User: How does an antibody grip a mostly helical patch where exposed hydrophobic side chains sit among positively charged ones? The target is a DUF4864 domain-containing protein from Alphaproteobacteria.

Target sequence: MRYVIALLLAISLAPAGLRAQGSEIPDVIRDQISAFQADDFTAAFDHASPTIKRLFGTPERFGQMVQSGYPMVYRPADVQMLDLREMGAARIQRVMIRDAEGRLHFLDYQMIPSDAGWQIDGVQIVRDGQVGA

Starting antibody Fv: VH: QVKLQQSGAEFVKAGASVKLSCKTSGYTLPSYFMHWVKQSPGQGLEWIGEIDIENDETNYNQKFKGKATLTVDKSSSTAYMHLNSLTSEDSAVYYCTSVTLFGDSWGQGTTVTVSS VL: DIELTQSPLSLPVSLGDQASISCTSSQSLLVFERIQALHWYLQKPGQSPKLLIYTASKRASGVPDRFSGSGSGTDFTLKISRVEAADLGIYFCSQLLRDPVTFGGGTKLEIK

A model of the two together, with the target as the first chain:
């Protein structure tokens, strides 16, 4: 004799009017890196916070900074999302990037929330002695 | 060549309000922010605030909250700054400035003179 | 607010001189590992300000190479290797790291 189990799902309604966080933090970072790989500096710059937009002024200046200062972000061979930690309203996403020469780089992406989703407010290269076990 | 053209000089009495305009001429390209800056004799440059051209979001220097209101009319490519309850301390040259495809652009400035 | 202090307030020069202008910030302007959130502007007489140097050391488009910026953290310098008449005016530093955006008090570069 076969049992038929009726699955009762309790559907809780999310509050109407919550903006979907259009993309998760890893998706925002991957989208920006993909934009760099396509040399679409306008799309890459759109992910930047107001502070970063104000600082560089144009997508082209921003792109030049990334090419010279963060070549592993400009042309990665591999990208892996590591730990995410909270800092008040901000989040720090650790990212491991393998560059074209096979070298590993660890970066901390500072992410801030906005009505349009998460934005990149800073990126810091993590020194070798600061990588957790 | 993209230029920011500001409205003409304003001569107004204390207690009045004024609405300054800043129109983009030349290429009509999206910009991220329009900023407004006050220049007083002896006080130098003060940032008033910024408006996001795409979504109309504003961010003000605390000093100018309640004094200045920033808006934008995308259909005419014109940004506006409304200054209320004017005093002699509001007498200054006011600039709009924006990031464009061709780099930073500053308007020519609008002189506001407030008399008692 | 982040305070910016410029020195000197007035800098009289002869044409062809080297000039040096200082800007000191009340807080570090370091963003990322190497980027300084400091700009330099020149306001020539009767004109609006014009961007000279962004991120402490990068020349804006069309700025001659006799202009150079340097510094990090809290201490920044603008140098002009050979002053020309077109370089006269008021120089402002500005920080863009924290709201509100703030400016230095200005340095007037003028003929002796």
């Amino acid at each position: 004799m076969r049992y038929v189990i009726a699955l009762l799902l309790a559907i809780s309604l999310a509050p109407a009017g919550l903006r979907a966080q259009g993309s998760e933090i890893p998706d925002v970072i991957r989208d920006q890196i993909s934009a760099f790989q396509a040399d679409d500096f306008t799309a890459a710059f759109d992910h930047a916070s107001p502070t970063i937009k104000r600082l560089f002024g144009t997508p082209e200046r921003f792109g030049q900074m990334v090419q010279s200062g963060y070549p592993m972000v400009y042309r990665p061979a591999d990208v892996q999302m590591l730990d995410l930690r909270e800092m008040g309203a901000a989040r720090i996403q650790r990212v491991m990037i393998r560059d074209a020469e096979g070298r590993l780089h660890f970066l901390d992406y500072q992410m801030i929330p906005s009505d349009a989703g998460w934005q990149i407010d800073g990126v810091q290269i993590v020194r070798d002695g600061q990588v957790g076990a | 060549q993209v230029k920011l053209q500001q409205s003409g000089a304003e001569f107004v009495k204390a207690g009045a309000s004024v609405k300054l305009s800043c129109k983009t001429s030349g290429y009509t390209l999206p910009s991220y922010f329009m900023h407004w800056v006050k220049q007083s004799p002896g006080q130098g440059l003060e940032w008033i605030g910024e408006i996001d051209i795409e979504n109309d979001e504003t961010n003000y220097n605390q000093k100018f909250k309640g004094k200045a209101t920033l808006t934008v009319d995308k259909s005419s490519s014109t940004a506006y700054m409304h200054l209320n309850s004017l005093t002699s301390e509001d007498s200054a040259v006011y600039y709009c400035t924006s990031v464009t495809l061709f780099g930073d652009s500053w308007g020519q400035g609008t002189t506001v003179t407030v008399s008692s | 607010d982040i305070e910016l202090t410029q020195s000197p307030l007035s800098l009289p020069v002869s044409l062809g001189d080297q000039a040096s202008i200082s800007c000191t910030s009340s807080q570090s302007l370091l963003v990322f590992e190497r980027i300084q959130a400091l700009h330099w502007y020149l306001q020539k007489p009767g004109q609006s300000p014009k961007l000279l140097i962004y991120t402490a050391s990068k020349r804006a488009s069309g700025v001659p190479d006799r202009f150079s910026g340097s510094g990090s953290g809290t201490d920044f310098t603008l140098k002009i290797s050979r002053v020309e008449a077109a370089d006269l005016g008021i120089y402002f530093c500005s920080q863009l790291l924290r709201d509100p955006v703030t400016f230095g008090g200005g340095t007037k570069l003028e003929i002796k």

Advisor: It has to cover the nonpolar surface while accommodating the charges beside it. Every structure and outcome here is a prediction, with no measured binding behind it. Numbering is sequential along each chain; H: marks the heavy chain, L: the light chain, and target residues have no prefix. Each step is compared with the parent sequence, the best design so far.

User: H:Tyr32, in CDR-H1, lies against Phe45, Lys53 and Pro59 and hydrogen-bonds to Asp46. Any binding penalty from H:Tyr32 to Asp?

Advisor: None; it's a predicted bonus, and joins the parent sequence. The aspartate only grazes Gly57, which H:Ser31 now contacts. The contacts don't explain the gain, though removing the ring may let the loop settle differently.

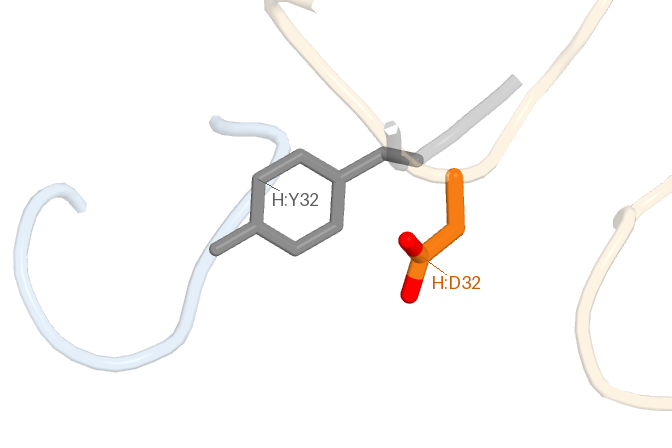
H:Tyr32 to Asp, with the old binder overlaid on the new pose; old side chains are gray, new ones orange, and target residues, where close enough to draw, blue. The close-ups each come from a single predicted structure, whose polar contacts are dashed; some don't hold up in repeat predictions, and the text doesn't count them.

User: Consider L:Glu33 to Ser together with L:Arg98 to Asn. The glutamate contacts Tyr70, Gln124 and Ile125, hydrogen-bonding to the Ile125 backbone; the arginine has no steady partner. Does the pair raise, lower or preserve binding?

Advisor: Lowers it, in the prediction. The serine only brushes those residues, and the asparagine hardly reaches Arg54. The lost hydrogen bond may matter, but neither substitution is tested alone.

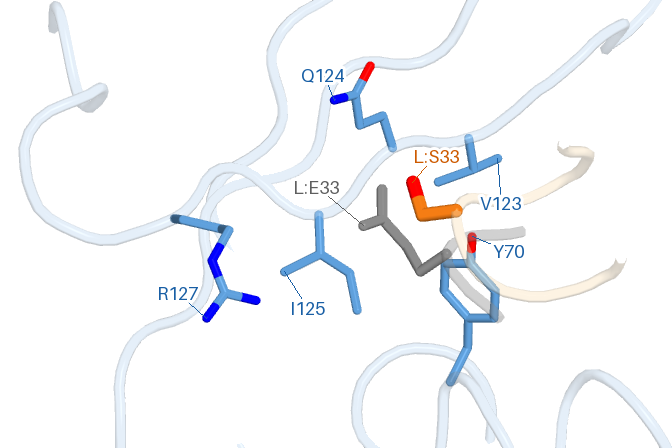
L:Glu33 to Ser, with Tyr70, Val123, Gln124, Ile125 and Arg127.

User: L:Leu96, in CDR-L3, skims Arg54 and Leu55. Can you tell me whether L:Leu96 to Val improves or worsens binding?

Advisor: The model says it worsens it. Valine sits more firmly against both, but the antibody shifts and H:Leu101 loses its backbone hydrogen bond with Leu55, probably a poor trade.

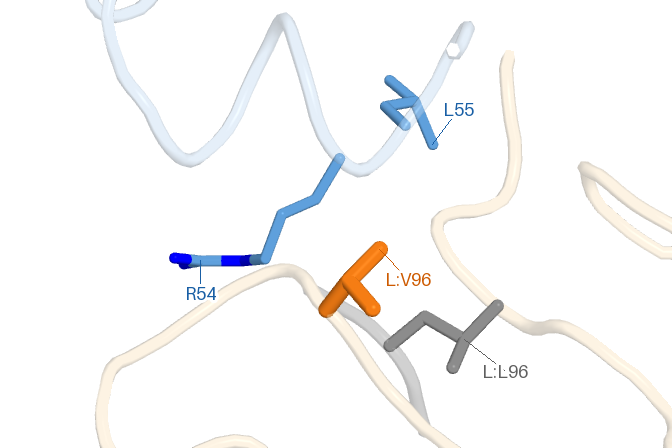
L:Leu96 to Val, with Arg54 and Leu55.

User: H:Phe102, in CDR-H3, rests against Phe56 and Arg61. Any penalty from H:Phe102 to Tyr?

Advisor: None; predicted binding improves, and the tyrosine is carried forward. It keeps both partners, while H:Phe33 gains Pro50 and L:Arg34 hydrogen-bonds to the Ser68 backbone. A ring with a polar tip plausibly suits this border between hydrophobic and charged surface.

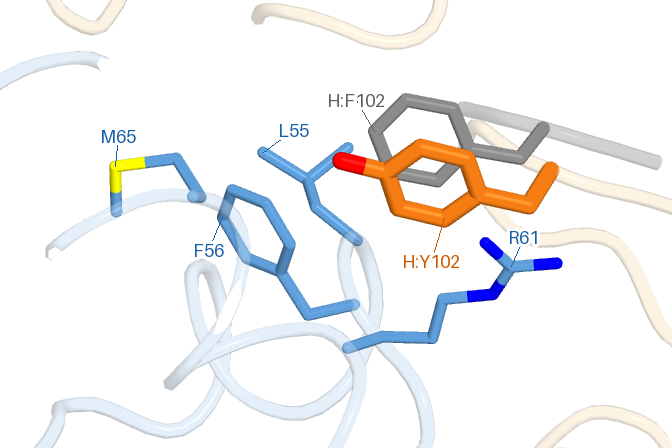
H:Phe102 to Tyr, with Leu55, Phe56, Arg61 and Met65.

User: Consider L:Phe32 to Glu, in CDR-L1, where the ring nestles among Ile52, Leu55, Phe56 and Met65. What happens to binding?

Advisor: Predicted binding falls sharply, and the model can no longer place the antibody reliably. Burying a carboxylate among these nonpolar side chains is probably too costly.

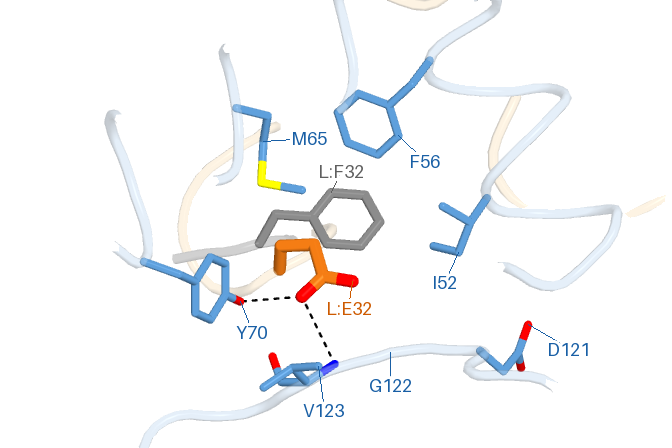
L:Phe32 to Glu, with Ile52, Phe56, Met65, Tyr70 and Asp121 through Val123.

User: H:Pro30 lightly touches Gly57 and Thr58. Does H:Pro30 to Ala improve or worsen binding?

Advisor: Worsens it, as modelled. The alanine's backbone hydrogen-bonds to Arg61, but H:Phe33 loses Pro50 and L:Glu33 loses Tyr70. Proline's rigidity may help shape the loop.

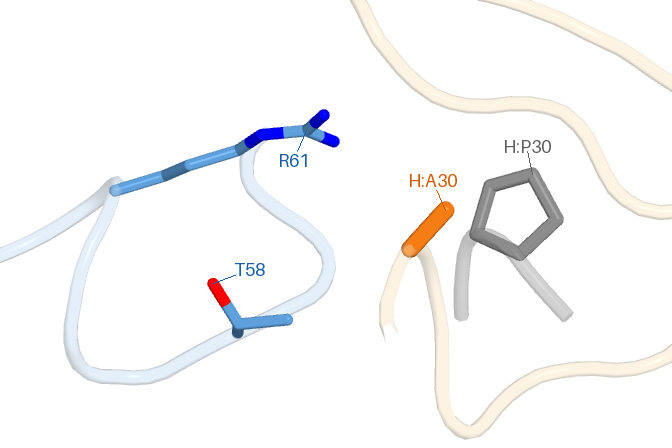
H:Pro30 to Ala, with Thr58 and Arg61.

User: H:Ser31 sits at the fringe of Lys53, Arg54 and Gly57. Any penalty from H:Ser31 to Gln?

Advisor: Yes, a predicted penalty. Glutamine only grazes Gly57 and Thr58, while the light chain loses its contact with Tyr70 and its hydrogen bond to Ser68. The extra length apparently buys nothing.

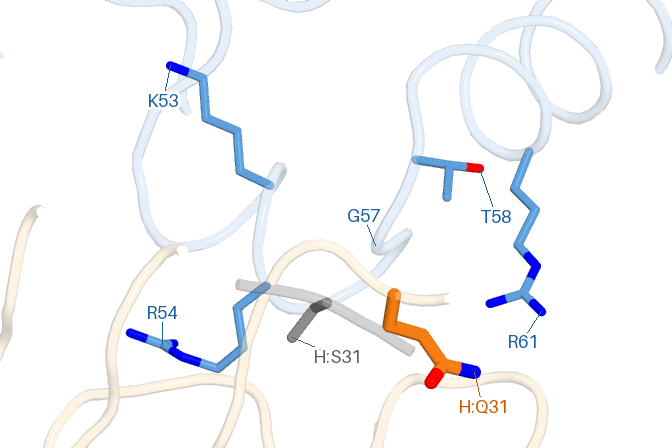
H:Ser31 to Gln, with Lys53, Arg54, Gly57, Thr58 and Arg61.

User: Consider H:His35 to Tyr, where the histidine lies against Arg54. Does it raise, lower or preserve binding?

Advisor: Lowers it greatly, in the prediction. Tyrosine still meets Arg54, but the antibody repositions, separating H:Phe33 from Arg54 and H:Leu101 from Leu55. The larger ring probably crowds this spot.

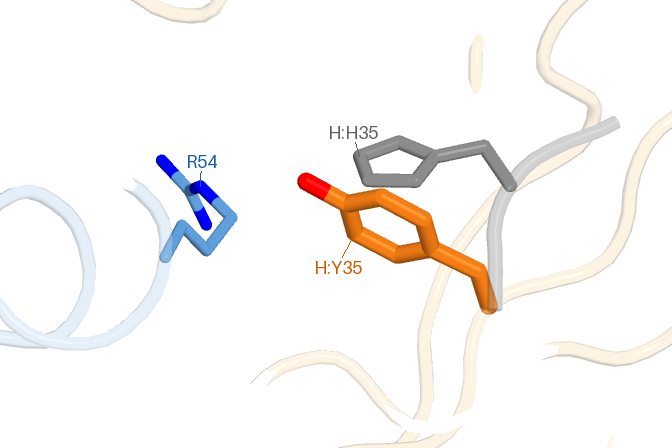
H:His35 to Tyr, with Arg54.

User: H:Glu50, in CDR-H2, forms a salt bridge with Arg54. Can you tell me whether H:Glu50 to Asp improves or worsens binding?

Advisor: Neither; the prediction looks neutral, so the parent sequence stays. Aspartate keeps the salt bridge, suggesting that the flexible arginine accommodates either length.

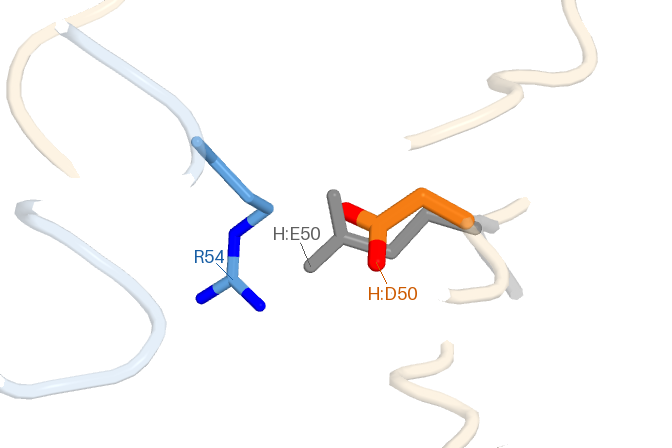
H:Glu50 to Asp, with Arg54.

User: H:Tyr102 contacts Phe56 and Arg61. Any penalty from H:Tyr102 to Glu?

Advisor: Yes, a computed penalty. Glutamate loses Phe56 and scarcely reaches Arg61, forming no salt bridge. Since phenylalanine and tyrosine both span these residues, the ring seems to matter.

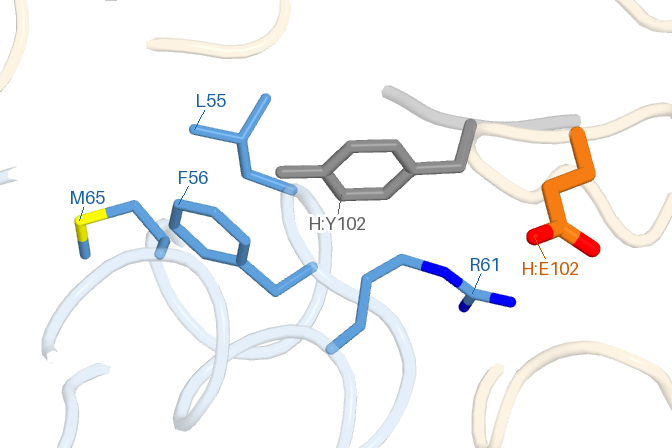
H:Tyr102 to Glu, with Leu55, Phe56, Arg61 and Met65.

User: Consider H:Val99 to Glu, where the valine just brushes Arg54. How does binding respond?

Advisor: It is predicted to drop steeply. Glutamate meets Gly57 instead of pairing with Arg54, the antibody moves, and the H:Leu101 backbone bond to Leu55 disappears. Valine may support CDR-H3 in a way that a longer, charged residue cannot.

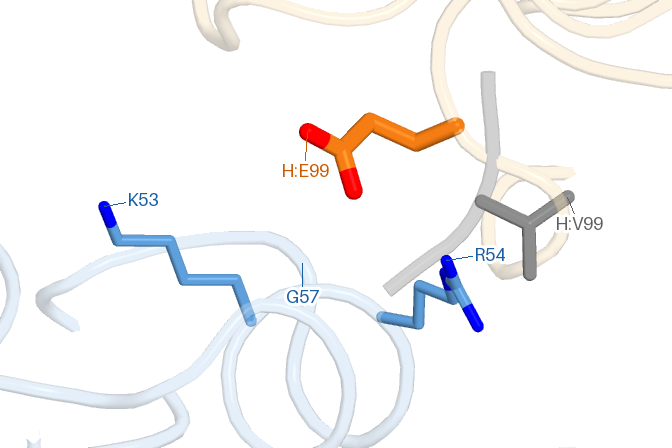
H:Val99 to Glu, with Lys53, Arg54 and Gly57, and the old binder overlaid on the new pose.

User: H:Glu50 pairs with Arg54, and L:Arg34 contacts Ser68 and hydrogen-bonds to its backbone. Does H:Glu50 to Tyr together with L:Arg34 to Ile improve or worsen binding?

Advisor: Improves it greatly, as modelled, and both enter the parent sequence. Tyrosine lies against Arg54, isoleucine meets Met65, and L:Val31 gains Leu55 and Phe56. Wider nonpolar contact, perhaps with a cation–π interaction, may outweigh the lost polar bonds, though neither substitution can be credited alone.

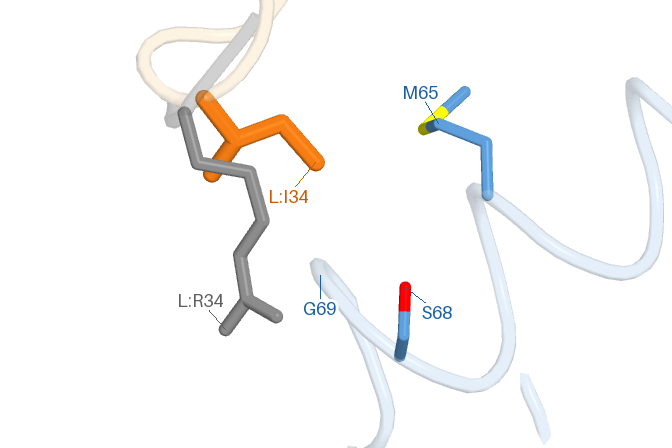
L:Arg34 to Ile, with Met65, Ser68 and Gly69.

User: H:Thr100 rests against Phe56. Any penalty from H:Thr100 to Glu?

Advisor: Yes, a large predicted one. Glutamate forms a salt bridge with Arg61, but both this position and L:Val31 lose Phe56. Covering that ring seems worth more than the charge pair.

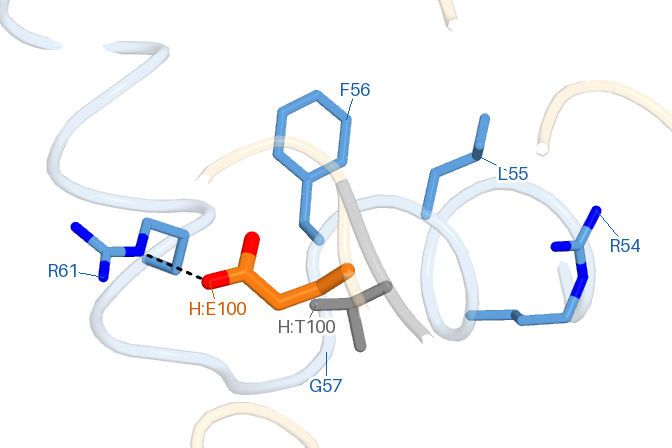
H:Thr100 to Glu, with Arg54 through Gly57 and Arg61.

User: Consider H:Phe33 to Leu, where the ring spans Pro50, Lys53 and Arg54. Does it raise, lower or preserve binding?

Advisor: Lowers it substantially, in the prediction. Leucine keeps only Arg54, so hydrophobicity alone appears insufficient without the ring's breadth.

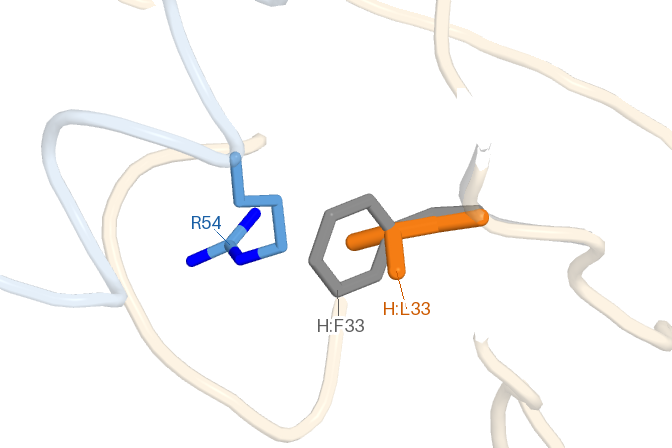
H:Phe33 to Leu, with Arg54, and the old binder overlaid on the new pose.

User: Which design comes out best overall?

Advisor: The one carrying H:Tyr32 to Asp, H:Glu50 to Tyr, H:Phe102 to Tyr and L:Arg34 to Ile. It is predicted to bind far better than the start, with a confidently modelled interface.

Its sequence: VH: QVKLQQSGAEFVKAGASVKLSCKTSGYTLPSDFMHWVKQSPGQGLEWIGYIDIENDETNYNQKFKGKATLTVDKSSSTAYMHLNSLTSEDSAVYYCTSVTLYGDSWGQGTTVTVSS VL: DIELTQSPLSLPVSLGDQASISCTSSQSLLVFEIIQALHWYLQKPGQSPKLLIYTASKRASGVPDRFSGSGSGTDFTLKISRVEAADLGIYFCSQLLRDPVTFGGGTKLEIK

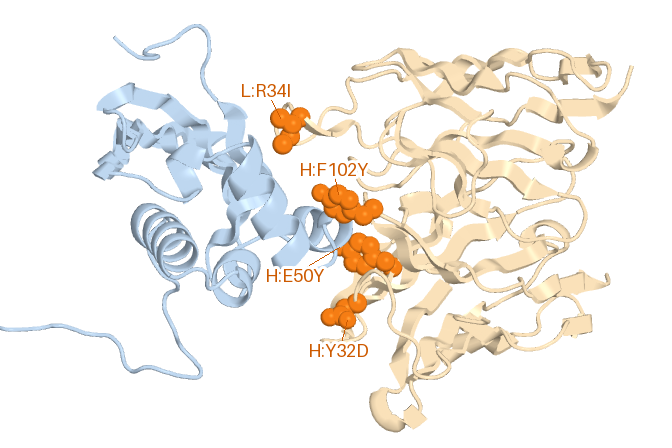
The whole final complex, target pale blue and binder pale orange, with side chains that differ from the start as orange spheres.

User: What does this target want from a binder?

Advisor: The predictions favor covering Ile52, Leu55, Phe56 and Met65, with an aromatic ring at L:32 and aliphatic neighbors at L:31, L:34 and L:35. CDR-H3 contributes a compact threonine at H:100, the H:Leu101 backbone bond to Leu55, and a ring at H:102, preferably tyrosine, spanning Phe56 and Arg61.

Around Arg54, they favor a broad ring at H:33 and, at least alongside L:Ile34, tyrosine at H:50, with L:Asp99 supplying a salt bridge. Aspartate is preferred to tyrosine at H:32, while H:Pro30 and L:Leu96 seem worth keeping.

They disfavor extra bulk at H:31 and H:35, and glutamate at L:32, H:99, H:100 or H:102. Despite the site's positive charges, acidic side chains are predicted to hurt where they replace this close, largely nonpolar packing.